Client: How does a binder grip a surface where valines and a tryptophan lie among acidic side chains? My target is a CENP-V/GFA domain-containing protein from Gammaproteobacteria, and my binder is a nanobody, with residues numbered sequentially along each chain.

Target: MVTGSCICNTIEFEVAGDDFEVVQCHCSKCRRITGSTADAMIVVPRNTLTWIKGLESISTYKSENGGGRSFCGNCGGPLPNEDGDVYWVPAGILNGDYKATVKAHIYVGSKLPWEEIGGSAPQYEENVT

Starting nanobody: EVQLVESGGGLVQAGGSLRLSCAASGSISSFDFIGWYRQAPGKQRVVVASILLEVITLYSNSVKGRFTISRDNAKNTVYLQMNSLKPEDTAVYYCWLRRFNGEEYWGQGTQVTVSS

The two are predicted to dock like this:
């Protein structure tokens, strides 16, 4: 089990497993919603994530075009977002030592021009074709 | 509009293998989510395996290590290799494609029956 929380600790959750795959999305929407160079996402089955506390304080944004994000209503920190049978988990909010592998960088055609992407993971201009 | 046709189901003894195929009438490379669901009699349809964002592969705990999802974009076909089959795997198996905007397509299903 791996735990996570928002920065104010109002909301806590845990995820089953100890080895995760990360995709980093460099598209402009992901950059805007995170305020960063990319959104580093971990995807887990819905039934492997359990909310420990503060579920009632979660705020959710859904765009007209299908994307969504969940945030702590108190501090604004990003949280796992339910999407059908999965959760999209911001990779940076998981606690402790766990294994993670970056599987891909997607939409690198839209990355910030000053960013240099590190590591050896495949880079795709848009989605993998 | 994309149509999905599953094939490869049938009757198999426990411990055996089957390979399901899902032929799509259009390009599967335009979809963000590709997967297989199954529905046992009297149960809800549940996810078995999926490929997300073309690079993330997820499996339900009950099939992990035994089933493998794959895709062939040139043939517009999705596969499910099922090994070490158990009677609990008996279900109708459905192919599923979805885009981020929520647009999704389902096949009509193929029966898999695993006898002890």
């Amino acid at each position: 089990m791996v735990t996570g929380s928002c920065i104010c600790n109002t909301i806590e959750f845990e995820v089953a497993g100890d080895d995760f795959e990360v995709v980093q999305c460099h598209c402009s929407k992901c950059r805007r919603i995170t305020g960063s160079t990319a959104d580093a996402m971990i995807v887990v089955p819905r039934n492997t994530l359990t909310w420990i506390k503060g579920l009632e304080s979660i705020s959710t944004y859904k765009s007209e075009n299908g994307g969504g994000r969940s945030f702590c209503g108190n501090c604004g920190g990003p949280l796992p977002n339910e999407d059908g049978d999965v959760y999209w988990v911001p990779a940076g909010i998981l606690n402790g030592d766990y294994k993670a592998t970056v599987k891909a960088h997607i939409y690198v055609g839209s990355k910030l021009p000053w960013e240099e992407i590190g590591g050896s993971a495949p880079q795709y201009e848009e989605n993998v074709t | 509009e994309v149509q999905l046709v599953e094939s490869g189901g049938g009757l198999v003894q426990a411990g055996g293998s089957l390979r399901l195929s899902c032929a799509a009438s259009g390009s599967i490379s335009s979809f963000d989510f590709i997967g297989w669901y199954r529905q046992a009699p009297g149960k809800q349809r549940v996810v078995v395996a999926s490929i997300l964002l073309e690079v993330i592969t997820l499996y339900s705990n009950s099939v992990k290590g035994r089933f493998t999802i794959s895709r062939d974009n040139a043939k517009n076909t999705v596969y499910l290799q099922m090994n070490s089959l158990k009677p609990e795997d008996t279900a109708v198996y459905y192919c599923w494609l979805r885009r981020f905007n929520g647009e999704e397509y389902w096949g009509q299903g193929t029966q898999v029956t695993v006898s002890s």

Consultant: It has to cover the greasy strands while leaving the charges access to water or a polar partner. At the start, the binder's CDR2 loop lies across target Val23, Val43 and Trp88, while binder Tyr37 hydrogen-bonds to target Asp85 and binder Arg98 forms a salt bridge with target Asp83. All structures and binding outcomes here are computed, with no experiment behind them.

Client: What does Leu58→Val do in CDR2?

Consultant: The variant is predicted to bind more weakly, so the starting design remains the incumbent, our best so far. Leucine rests against target Val43 and Pro45. Valine may be too short to do the same, but its model is too uncertain to show contacts.

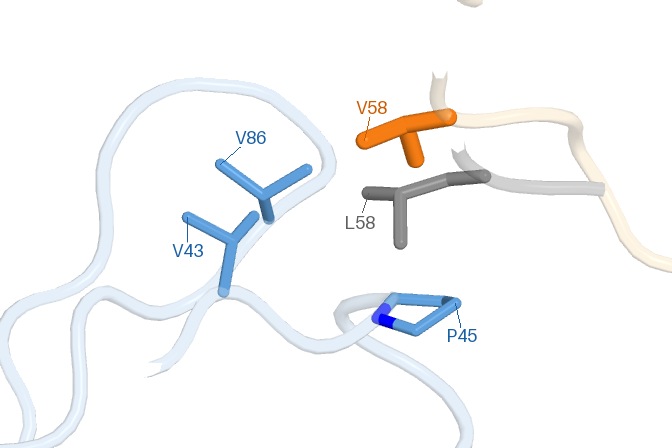
Binder Leu58→Val, with the old side chain gray, the new one orange, and target Val43, Pro45 and Val86 blue. The close-ups each come from a single predicted structure, whose polar contacts are dashed; a bond that most other predictions lack is treated as absent in the text.

Client: And Leu52→Tyr, in the same loop?

Consultant: Computed binding goes up sharply, and this becomes the incumbent. Leucine touches only target Val43, whereas tyrosine also reaches Val86 and Trp88. Better coverage of that hydrophobic patch may contribute.

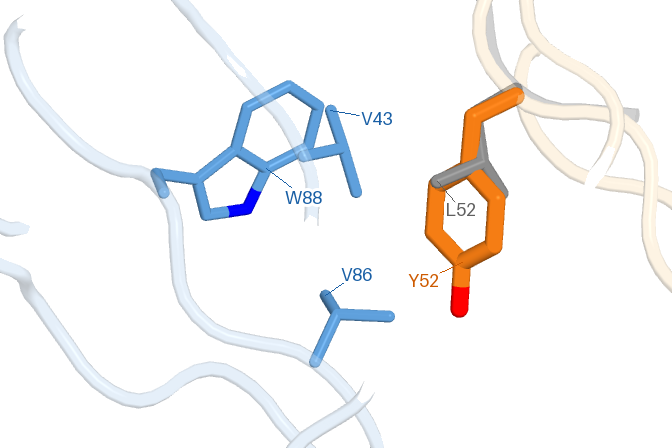
Binder Leu52→Tyr beside target Val43, Val86 and Trp88.

Client: What about Leu53→Thr next door?

Consultant: It comes out far behind in the prediction. Leucine sits against target Val23 and Trp88, while threonine merely grazes these and Ile106, Asn127 and Val128. The smaller, more polar side chain probably leaves this nonpolar spot underfilled.

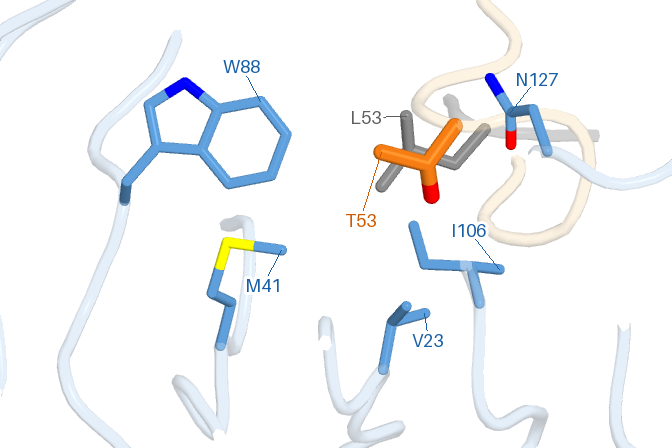
Binder Leu53→Thr among target Val23, Trp88, Ile106 and Asn127.

Client: How does Leu58→Trp fare?

Consultant: The predicted effect is strongly negative. In the incumbent, leucine leans on target Pro45. The bulky indole may not fit there, though without a reliable pose that is a guess.

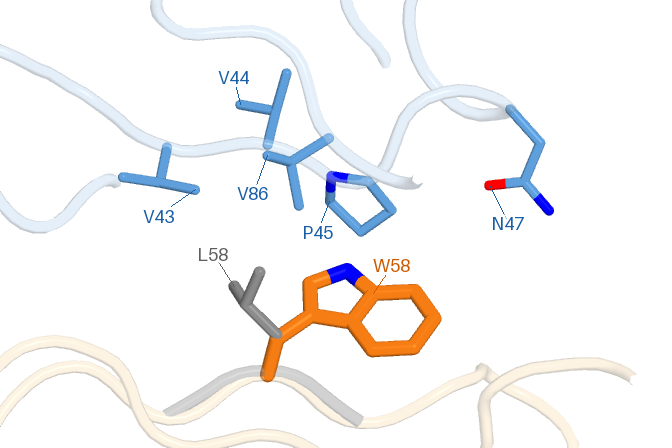
Binder Leu58→Trp, laid onto the earlier design's pose, near target Val43, Val44 and Pro45.

Client: What happens with Tyr52→Phe?

Consultant: Computed binding goes down steeply. Without the hydroxyl, the ring keeps target Val43 and Trp88 but loses Val86. Binder Leu53 also loses target Trp88, and binder Val55 loses target Ala104, suggesting that the loop settles differently.

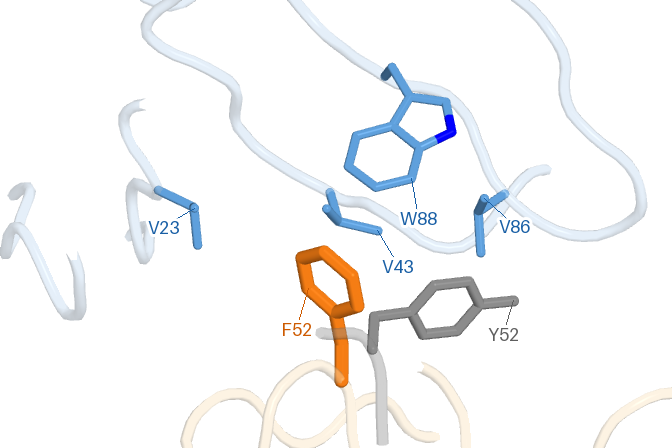
Binder Tyr52→Phe with target Val23, Val43, Val86 and Trp88.

Client: And Phe33→Tyr, over in CDR1?

Consultant: This variant is predicted to bind much more weakly. Phenylalanine lies against target Trp88, and the tyrosine variant cannot be placed with confidence. Burying a hydroxyl without a partner is costly, which is one possible explanation.

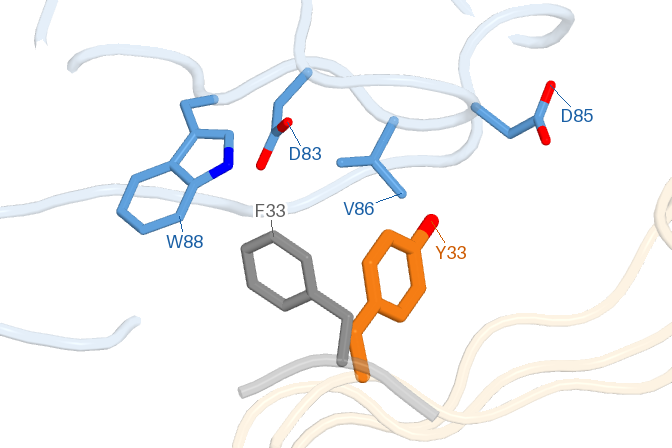
Binder Phe33→Tyr near target Asp83, Asp85, Val86 and Trp88.

Client: What does Glu54→Asn do in CDR2?

Consultant: It comes out ahead in the prediction and joins Tyr52 in the incumbent. Glutamate touches Val128 and Thr129 at the end of the target chain. Asparagine gives up Thr129 but stays against Val128 and hydrogen-bonds to its backbone. That bond, the removal of a negative charge, or both could explain the gain.

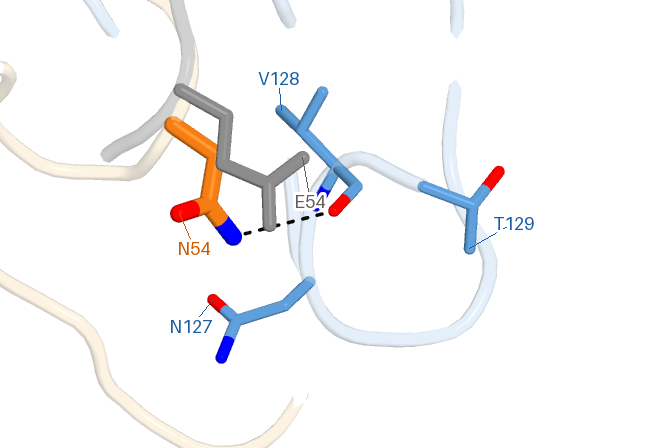
Binder Glu54→Asn beside target Asn127, Val128 and Thr129.

Client: How about Asn54→Asp?

Consultant: The predicted effect is negative, so asparagine stays. Aspartate still touches target Val128, but the backbone hydrogen bond disappears. The two side chains are nearly the same shape, which points to the value of a neutral amide that can donate a hydrogen bond.

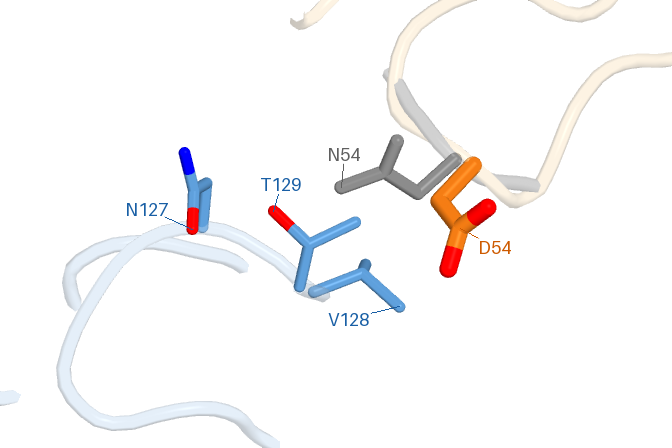
Binder Asn54→Asp beside target Asn127, Val128 and Thr129.

Client: What about Phe100→Met in CDR3?

Consultant: Computed binding is essentially unchanged, and the incumbent keeps phenylalanine. The ring lies over target Gly66 and Gly67, whereas methionine only brushes them and Asn65. Close packing on these glycines seems to count for little.

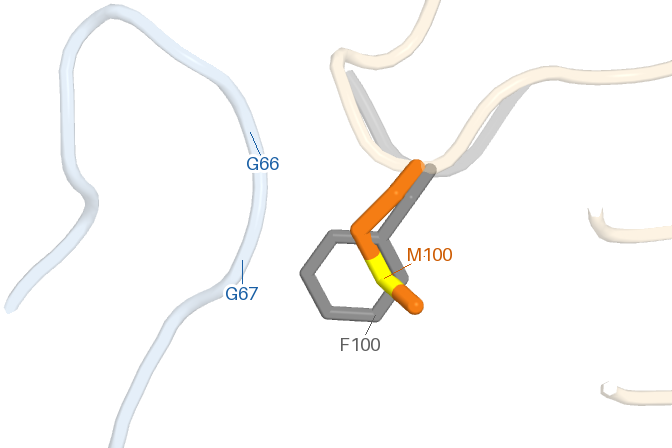
Binder Phe100→Met with target Gly66 and Gly67.

Client: And Leu58→Pro?

Consultant: That trial comes out far behind in the prediction. Leucine contacts target Pro45, and the variant yields no trustworthy pose to compare. Proline restricts the backbone and lacks an amide hydrogen, so it may distort this stretch of the binder.

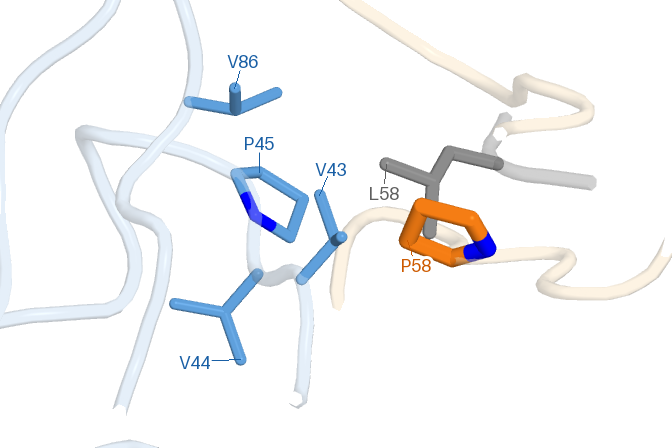
Binder Leu58→Pro near target Val43, Val44, Pro45 and Val86.

Client: What does Tyr52→Phe do now that Asn54 is present?

Consultant: Again, it is predicted to bind much more weakly. This time phenylalanine keeps tyrosine's partners, target Val43, Val86 and Trp88. Binder Leu58 gains target Val43 and Val44, while binder Ile56 loses target Lys103. These shifts do not readily explain so large a drop, and losing Val86 cannot be the common cause in both trials.

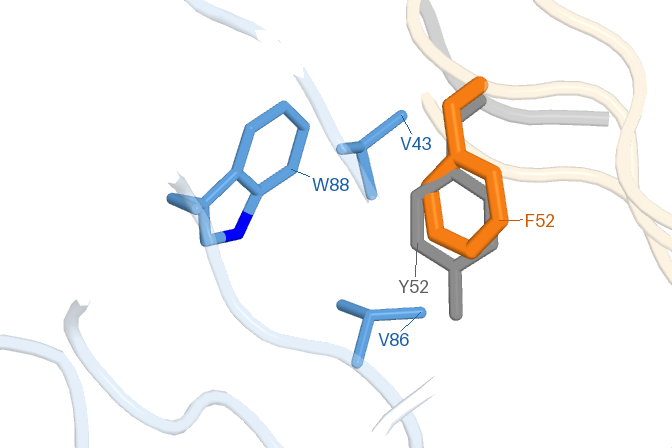
Binder Tyr52→Phe with target Val43, Val86 and Trp88.

Client: How does Ile56→Phe fare in CDR2?

Consultant: It comes out about level in the prediction, so isoleucine stays. Both side chains touch target Glu21, Val23 and Val43, but the ring trades target Lys103 for Ile42, and binder Val55 picks up target Val23. The gains and the loss may cancel.

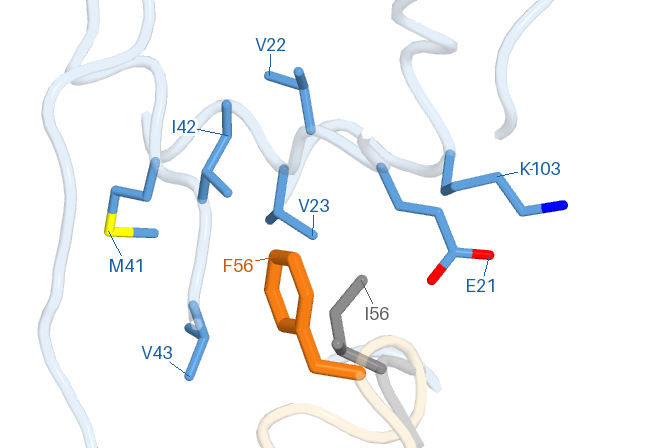
Binder Ile56→Phe among target Glu21, Val23, Ile42, Val43 and Lys103.

Client: And Ile56→Leu?

Consultant: Computed binding goes down. Leucine keeps target Glu21, Val23 and Val43 but loses Lys103, and unlike phenylalanine it finds no new partner. Binder Leu58 gains target Val43, apparently too little to compensate. Since leucine and isoleucine are isomers, the position of the branch probably matters.

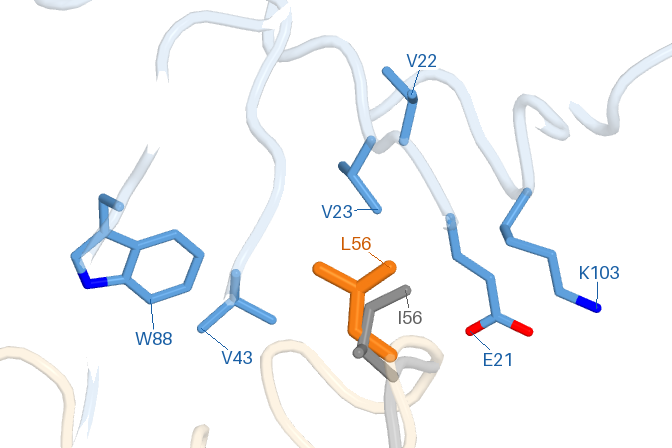
Binder Ile56→Leu among target Glu21, Val23, Val43 and Lys103.

Client: What happens with Tyr52→Val?

Consultant: The variant is predicted to bind more tightly and becomes the incumbent. Valine holds target Val43 and Trp88 but lets go of Val86, which binder Phe33 now reaches. Binder Leu58 gains target Val43, and binder Phe100 exchanges target Gly67 for Trp88. A compact residue may let its neighbours close in on the patch. Evidently this position needs neither a ring nor a hydroxyl.

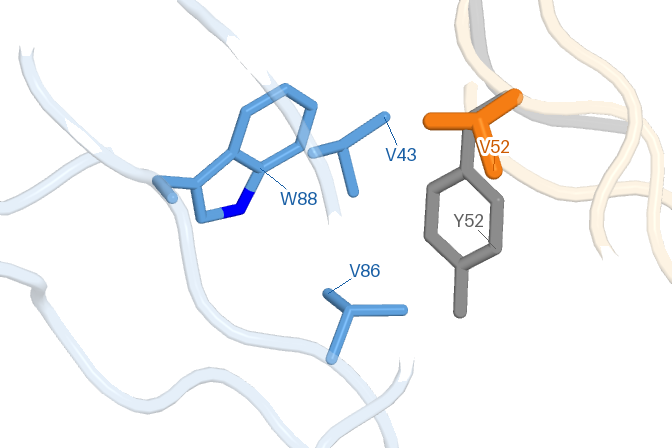
Binder Tyr52→Val beside target Val43, Val86 and Trp88.

Client: What about Leu53→Tyr?

Consultant: The predicted effect is large and negative. Tyrosine retains leucine's contacts with target Val23 and Trp88 and adds Met41 and Ile106, while binder Ile56 loses target Lys103. Touching more residues need not mean fitting better, and the ring may crowd this nonpolar spot while bringing a polar group into it.

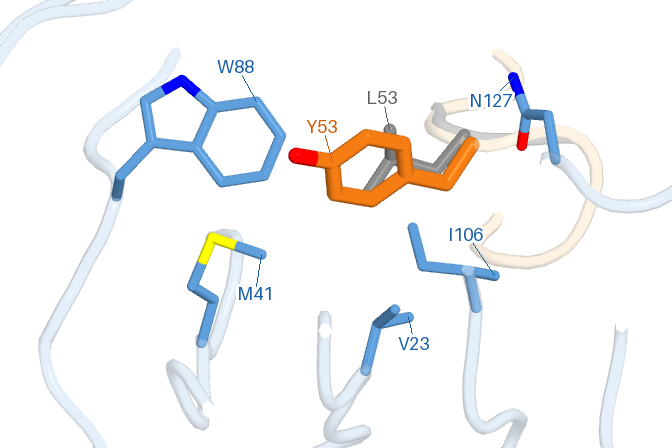
Binder Leu53→Tyr among target Val23, Met41, Trp88 and Ile106.

Client: And Leu53→Phe?

Consultant: It comes out behind in the prediction, though by less than tyrosine. It likewise adds target Met41 and Ile106 to Val23 and Trp88. The comparison suggests that the ring carries a cost and the hydroxyl adds to it.

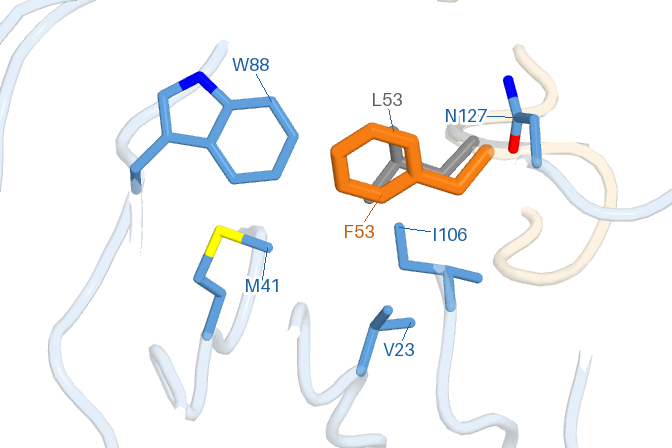
Binder Leu53→Phe among target Val23, Met41, Trp88 and Ile106.

Client: Which design is best overall?

Consultant: The one carrying the substitutions Leu52→Val/Glu54→Asn relative to the start. It is predicted to bind far more tightly than the starting nanobody, and its interface is modelled with confidence.

Final nanobody: EVQLVESGGGLVQAGGSLRLSCAASGSISSFDFIGWYRQAPGKQRVVVASIVLNVITLYSNSVKGRFTISRDNAKNTVYLQMNSLKPEDTAVYYCWLRRFNGEEYWGQGTQVTVSS

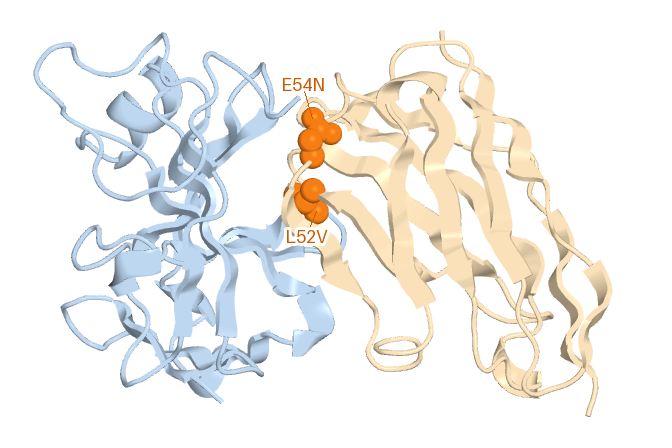
The final complex, with the target pale blue, the binder pale orange, and binder Val52 and Asn54 as orange spheres.

Client: So what does this target want from a binder?

Consultant: The predictions favor closely fitted hydrophobic side chains over target Val23, Val43, Pro45, Val86 and Trp88, supplied mainly by CDR2 with help from binder Phe33 and Phe100. On the binder, that means leucine at 53 and 58, isoleucine or phenylalanine at 56, and valine at 52, where tyrosine is next best and size alone is no guide.

Around that patch, they favor a neutral amide at binder position 54 for the backbone of target Val128. Binder Tyr37 and Val47 meet target Asp85, binder Arg98 pairs with target Asp83, and binder Val55 touches target Lys103 and Val128, though no trial tests their importance.

The predictions argue against acidic residues at binder position 54, threonine or aromatic rings at 53, leucine or phenylalanine at 52, and leucine at 56. They also disfavor tyrosine at 33 and valine, tryptophan or proline at 58, although the structural reasons there remain uncertain.